# Designing a nanobody against a LytTR family transcriptional regulator

The target, a LytTR family transcriptional regulator from Butyrivibrio sp.: MITFPFVGGERGIEPENIIYVQTDRRLNVFHVSEGEKEVQYRLYKKLDEIEGTLLPYGFVRCHRSYLINLRYVAKVSNYLLTLKTGEAFTIPRARYKWVKEQYVSWKNVDDTHSVLSGEWSGFE

The starting nanobody, numbered sequentially along its chain: EVQLVESGGGLVQPGGSLRLSCTTSTSLSSSKRDGWYRQAPGKQRELVASINSNGFKWYADSMKGRFTISRDNARNTVFLEMNNLTTEDTAVYYCNALIRISVDIFERYWGQGTQVTVSS

Co-folded model of the target and the binder:
Amino acid sequence: MITFPFVGGERGIEPENIIYVQTDRRLNVFHVSEGEKEVQYRLYKKLDEIEGTLLPYGFVRCHRSYLINLRYVAKVSNYLLTLKTGEAFTIPRARYKWVKEQYVSWKNVDDTHSVLSGEWSGFE
Amino acid sequence: EVQLVESGGGLVQPGGSLRLSCTTSTSLSSSKRDGWYRQAPGKQRELVASINSNGFKWYADSMKGRFTISRDNARNTVFLEMNNLTTEDTAVYYCNALIRISVDIFERYWGQGTQVTVSS
Repeated sequence: MITFPFVGGERGIEPENIIYVQTDRRLNVFHVSEGEKEVQYRLYKKLDEIEGTLLPYGFVRCHRSYLINLRYVAKVSNYLLTLKTGEAFTIPRARYKWVKEQYVSWKNVDDTHSVLSGEWSGFE
Repeated sequence: EVQLVESGGGLVQPGGSLRLSCTTSTSLSSSKRDGWYRQAPGKQRELVASINSNGFKWYADSMKGRFTISRDNARNTVFLEMNNLTTEDTAVYYCNALIRISVDIFERYWGQGTQVTVSS
């Protein structure tokens, strides 16, 4: 459980429920799985700082504007990162090899984490 | 309020094909993501395929190349074309949609399911 000072109020979020974080101008939007809902929370904080907080929990910075939870990644191929939840993100050419290596390394260590996500578990 | 209705299930022989349909009671423009799930007897429900609002598609590895998801916005319908079916594809198939209900909130809706049985 990590507490974030979101716009509208402080809230504790389990890192495994954060699908990804996306920069929107001066805010960063957290896309969070909450049972049968997907909820967006907004935070005034640089994505670099958010990355530092979330990096130990299996997140990858695939783009200057996107921080992705590896638990939700279905595929990294052809300069695209595709989530099991259906979203897709273009990976800049300069970062592609590194992002793919992070995904492959993560997948080899913990293939069962993708089944444990709140969104997947809610359908069992 | 939102209703999802599946159709197109049934009995088919191994190697056969079926096309599942899911009609929504709301415009597909409100949907962030649509998907097909299945649950076989004694197994956990699993995601088969999904399609997002931008048209990007995802498939589970075991279904890739055999199954195709598509959508028809004019008919508010999402399809799953299933080819080269085996007995291991026998399951109840559910459609699912993630629908915007407010500015920051999406809610997941399920259909009642349609039975697919692959048997000789």

All structures and binding outcomes here are computed predictions, not measurements.

## 1. Positions 98, 104 and 108

Which direction does predicted binding move with asparagine in place of both Leu98 and Asp104, and tyrosine in place of Arg108? Downward. In the parent sequence, these CDR3 residues respectively touch target Glu38, form a salt bridge with Arg42 and pair backbones with Glu36. The mutant has no reliable pose, so the cause is unclear.

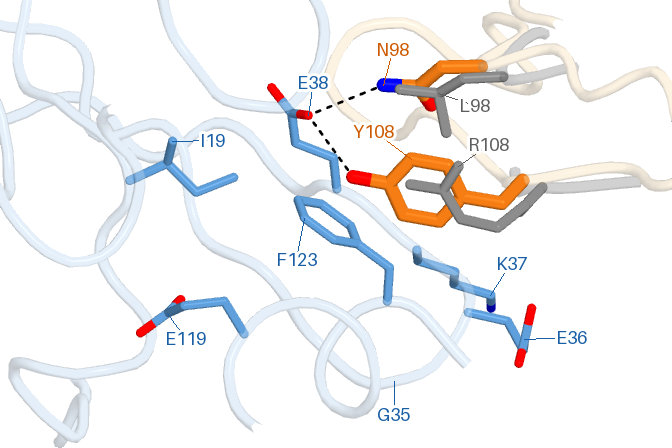
Tyr108 and Asn98 near target Glu36 and Glu38, with old side chains gray, new ones orange and target residues blue. These views use one predicted model apiece and draw its polar contacts as dashes; only those that persist from model to model count as bonds in the text.

## 2. Positions 52, 105 and 108

Do methionine in place of Asn52, glutamine in place of Ile105 and histidine in place of Arg108 strengthen the modelled hold? No, it weakens. Methionine cannot make CDR2 Asn52's hydrogen bond to the backbone of target Gly86, and Ile105 had rested against target Lys37 and Val39. With the new pose uncertain, no single mutation can be blamed.

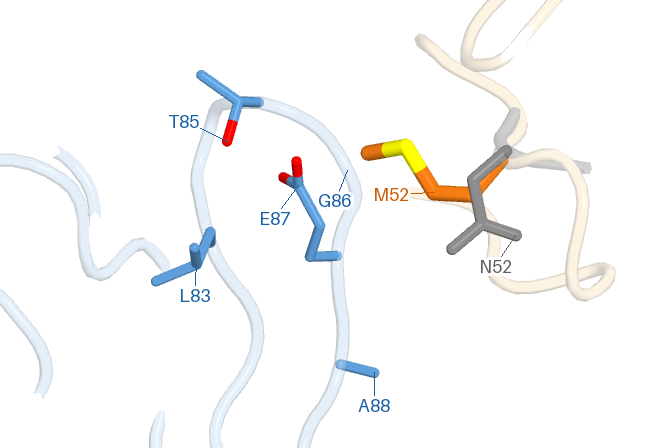
Met52, overlaid on the parent pose, near target Gly86.

## 3. Position 52

Is the mutant with glutamine in place of Asn52 a stronger predicted binder? No, it binds about as well. The pose shifts, and the longer amide bonds to the backbone of target Ala88 instead of Gly86, apparently an even trade. Asn52 stays.

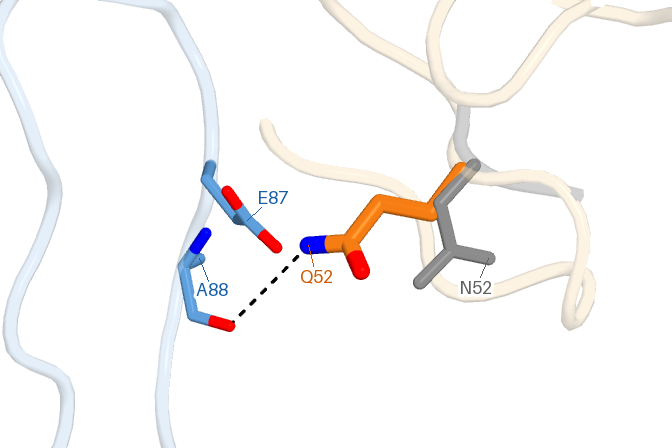
Gln52 near target Glu87 and Ala88, with the old binder overlaid on the new pose.

## 4. Position 106

Is leucine in place of Phe106 predicted to outperform the parent sequence? No, binding is weaker, and the pose becomes uncertain. This CDR3 residue pairs backbones with target Glu38. Leucine could do that too, so the contacts leave the loss unexplained.

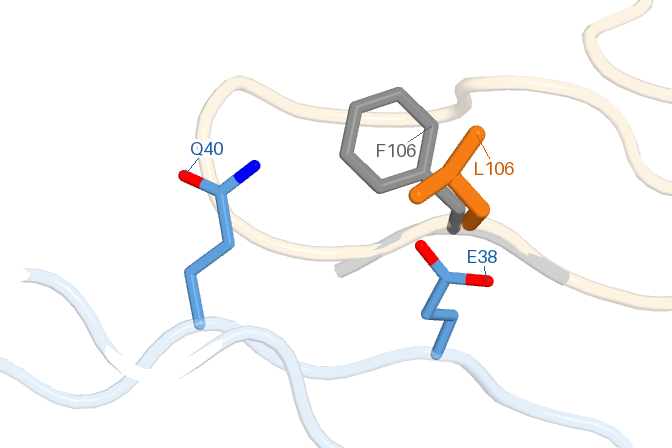
Leu106 near target Glu38 and Gln40.

## 5. Positions 105 and 107

Where does computed binding go with valine in place of Ile105 and glutamine in place of Glu107? Upward. Both positions still touch target Lys37, and valine also keeps the contact with Val39. Gln107 adds a hydrogen bond to the backbone of target Glu36, plausibly because an amide can donate one and sheds a negative charge near that acid. The mutations share the credit and enter the parent sequence.

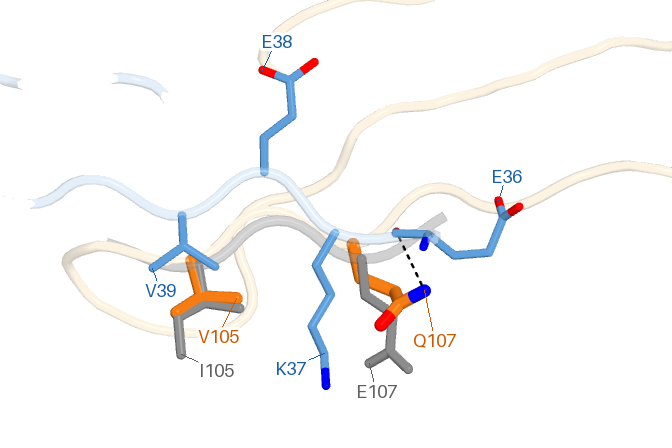
Val105 and Gln107 beside target Glu36, Lys37 and Val39.

## 6. Position 58

Does threonine in place of Trp58 strengthen the predicted grip? Yes, it does. The bulky CDR2 ring lay against target Trp120, whereas threonine meets Thr82 and Ala88 in a shifted pose. Binder Tyr37 now bonds to the backbone of target Lys84 and binder Leu47 reaches Gly86, though binder Lys32 loses its salt bridge to Glu87. The smaller side chain may let this face settle better, and it is kept.

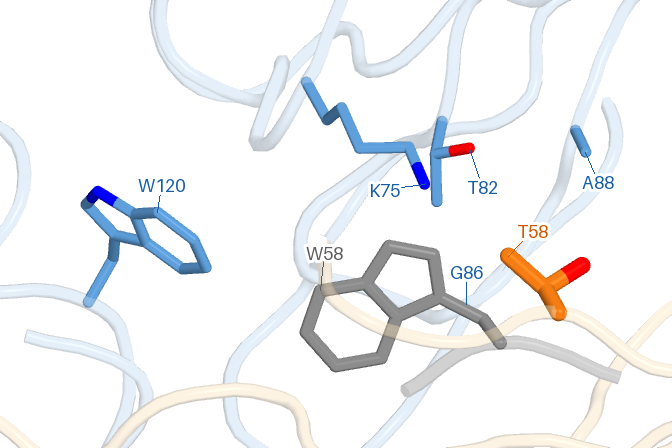
Threonine in place of Trp58, near target Thr82, Ala88 and Trp120.

## 7. Positions 104 and 108

Is the mutant with glycine in place of Asp104 and proline in place of Arg108 a stronger modelled binder? No, it is far weaker. Glycine keeps the backbone bond to target Gln40 but loses the salt bridge to Arg42. Proline gives up Arg108's salt bridge to target Glu38 and, lacking a backbone NH, the pairing with Glu36. Either position could account for the drop.

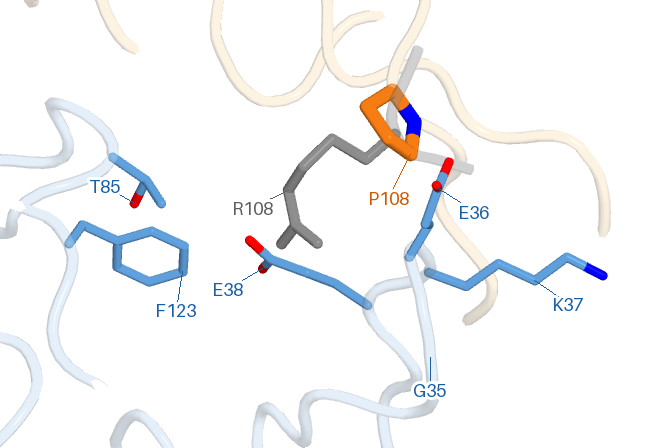
Pro108 near target Glu36 and Glu38.

## 8. Positions 98, 104 and 105

Are arginine in place of Leu98, asparagine in place of Asp104 and glutamine in place of Val105 expected to bind more strongly than the parent sequence? Yes, stronger. Where leucine merely touched target Glu38, arginine forms a salt bridge and also bonds to the Thr85 backbone. Binder Arg33 gives up those partners and its Glu87 salt bridge, bonding to the Gly86 backbone instead.

Asn104 holds target Arg42 by a hydrogen bond rather than a salt bridge, while Gln105 touches Val39 but not Lys37. Charge pairing at 98 is a plausible explanation, though not isolated. All three carry forward, including two that appeared in weaker combinations earlier.

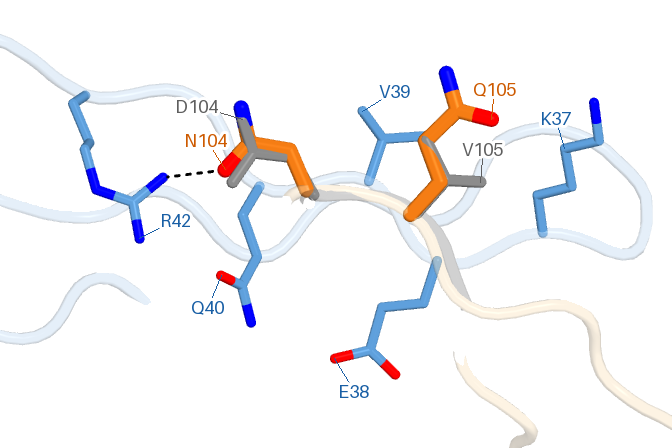
Asn104 and Gln105 beside target Val39, Gln40 and Arg42.

## 9. Position 50

Which way does predicted binding move with valine in place of Ser50? Sharply downward. The CDR2 serine hydrogen-bonds to the backbone of target Gly86. Valine still touches that glycine but has no hydroxyl, and binder Arg33 loses its bond there too. This spot seems to need a small polar group.

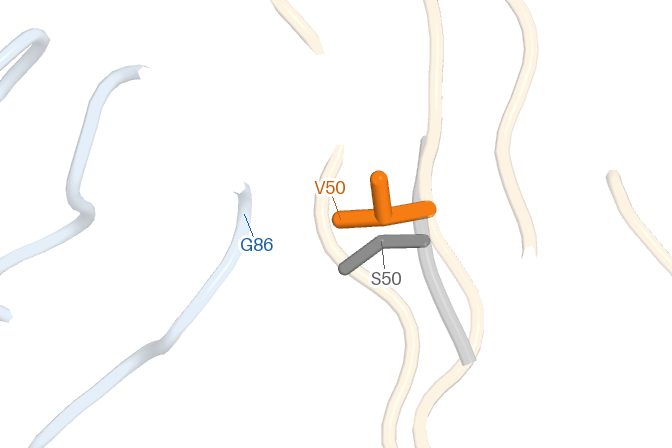
Val50 beside target Gly86.

## 10. Positions 56, 104 and 106

Do tyrosine in place of Phe56, aspartate in place of Asn104 and leucine in place of Phe106 tighten the computed hold? No, it gets much weaker. Neither CDR2 residue at 56 has a steady contact. Asp104 regains the salt bridge to target Arg42 and Leu106 keeps its backbone bond to Glu38, but binder Lys32 loses its Glu38 salt bridge. Leu106 is a suspect, having weakened predicted binding by itself.

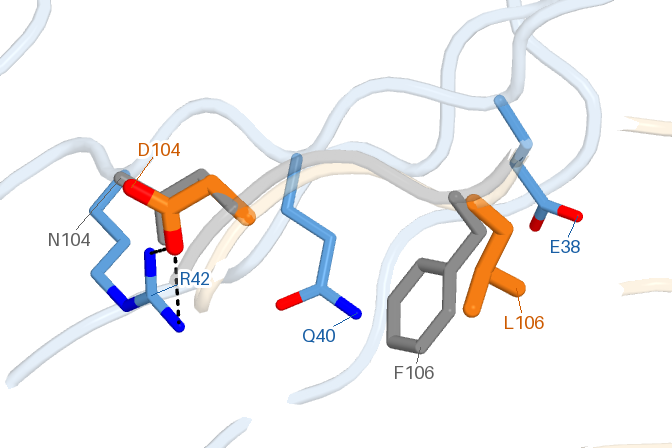
Asp104 and Leu106 near target Glu38, Gln40 and Arg42.

## 11. Positions 33, 56 and 98

Is the mutant with proline in place of Arg33, glycine in place of Phe56 and phenylalanine in place of Arg98 a stronger predicted binder? No, far weaker, with no dependable pose. Losing both arginines removes the side chains that bonded to target Glu38, Thr85 and Gly86, a likely cost beside this acidic patch.

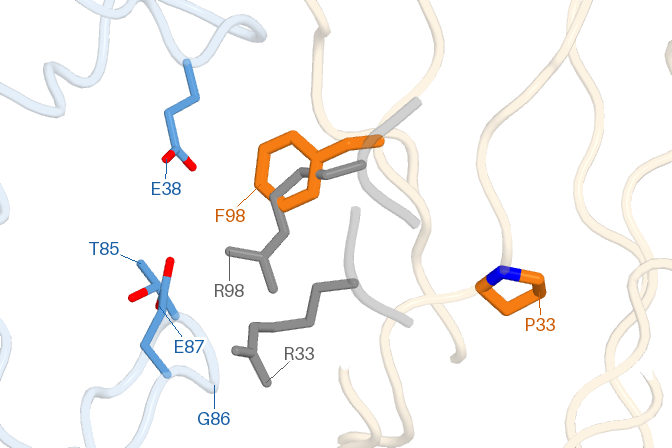
Phe98 and Pro33, overlaid on the parent pose, near target Glu38, Thr85 and Gly86.

## 12. Positions 33, 56 and 103

Does the model rank isoleucine in place of both Arg33 and Phe56, with leucine in place of Val103, above the parent sequence? No, far below. Positions 56 and 103 make no steady contact before or after. In CDR1, Ile33 still touches target Gly86 but loses the hydrogen bond and the Glu87 contact, making it the likeliest cause.

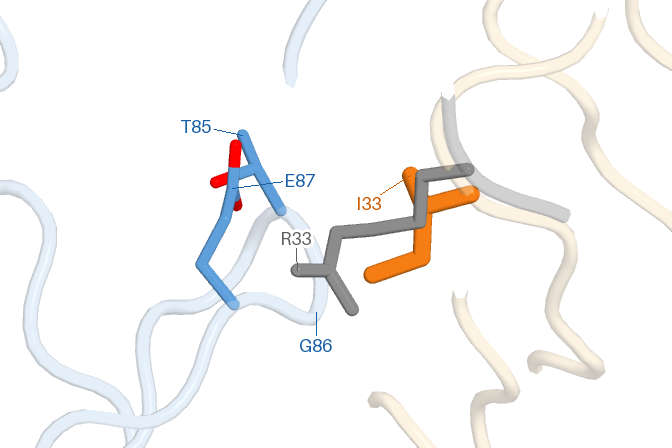
Ile33 near target Gly86 and Glu87.

## 13. Positions 98 and 108

Where does modelled binding go with leucine in place of Arg98 and asparagine in place of Arg108? Steeply downward. Leu98 only touches target Glu38, although binder Arg33 takes that salt bridge back. Arg108 had a salt bridge to target Glu119 and hydrogen bonds to Ser33 and the backbones of Gly35, Glu36 and Lys37. The shorter asparagine holds only Glu36, suggesting that reach and charge matter here.

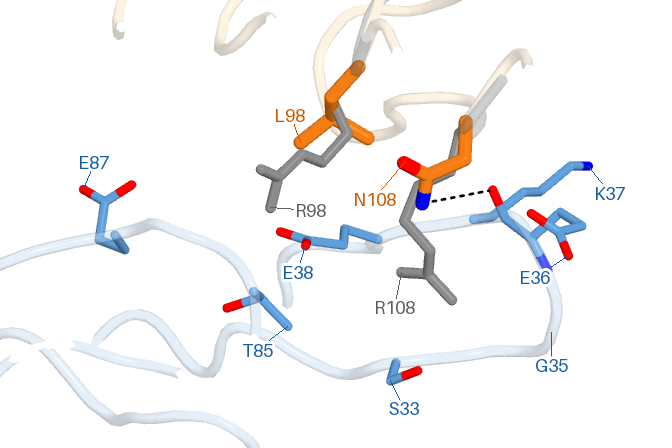
Asn108 and Leu98 near target Ser33, Glu36 and Glu38.

## 14. Positions 33, 50 and 58

Do asparagine in place of Arg33, leucine in place of Ser50 and alanine in place of Thr58 strengthen predicted binding? No, it weakens greatly, and no convincing pose emerges. Arg33 and Ser50 both bonded to target Gly86, while Thr58 rested on Ala88. Leucine probably shares valine's problem at 50, though it is not tested alone.

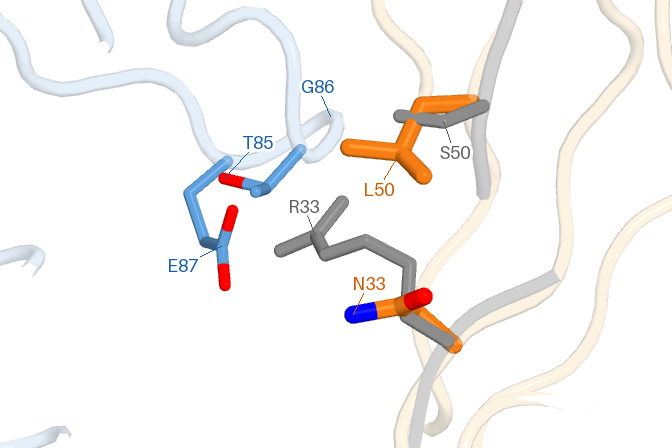
Asn33 and Leu50, overlaid on the parent pose, near target Gly86.

## 15. Positions 32, 98 and 101

Is the mutant with histidine in place of Lys32, isoleucine in place of Arg98 and phenylalanine in place of Ile101 a stronger computed binder? No, it is much weaker, and its placement is uncertain. Lys32 and Arg98 supplied both salt bridges to target Glu38, and Ile101 touched Lys37. Leaving Glu38 without those positive partners may explain the fall.

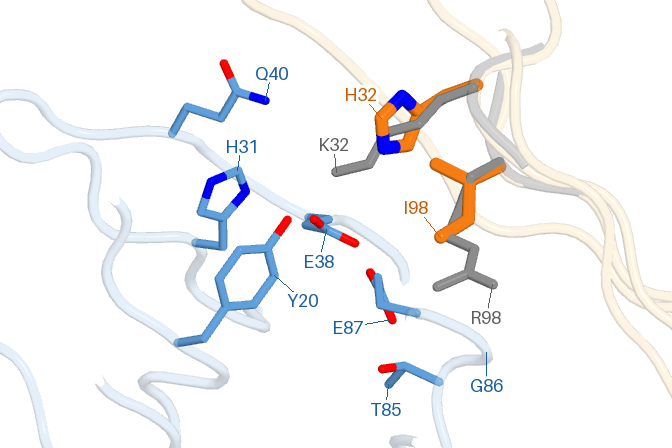
His32 and Ile98, overlaid on the parent pose, near target Glu38.

## What this target wants

The best design is mutant 8, which carries Thr58, Arg98, Asn104, Gln105 and Gln107. Its modelled interface is confident, and its predicted binding is far better than the start's.

Its sequence: EVQLVESGGGLVQPGGSLRLSCTTSTSLSSSKRDGWYRQAPGKQRELVASINSNGFKTYADSMKGRFTISRDNARNTVFLEMNNLTTEDTAVYYCNARIRISVNQFQRYWGQGTQVTVSS

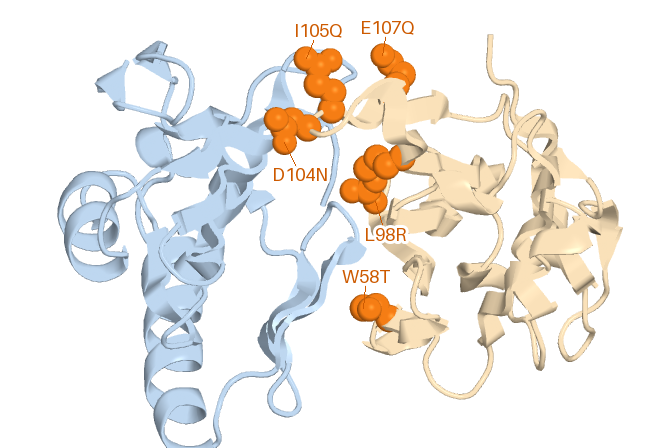
The final complex, with the target pale blue, the binder pale orange and changed side chains as orange spheres.

The predictions favor a CDR3 that pairs backbones with target Glu36, Glu38 and Gln40, with amides at binder positions 104 and 107. They favor long, positive side chains nearby: binder Lys32 and Arg98 for target Glu38, and binder Arg108 for Glu119. The backbone of target Gly86 suits hydrogen-bond donors, namely binder Ser50 and Arg33, while threonine suits position 58 better than tryptophan. Binder framework residues Tyr37, Arg45 and Trp110 cover target Phe123, though they are never varied.

The clearest things to avoid are valine at 50 and leucine at 106, each predicted to weaken binding alone. Mutants that replace the binder's Arg33, Arg98 or Arg108 also consistently fare worse, although that evidence comes only from combined mutations.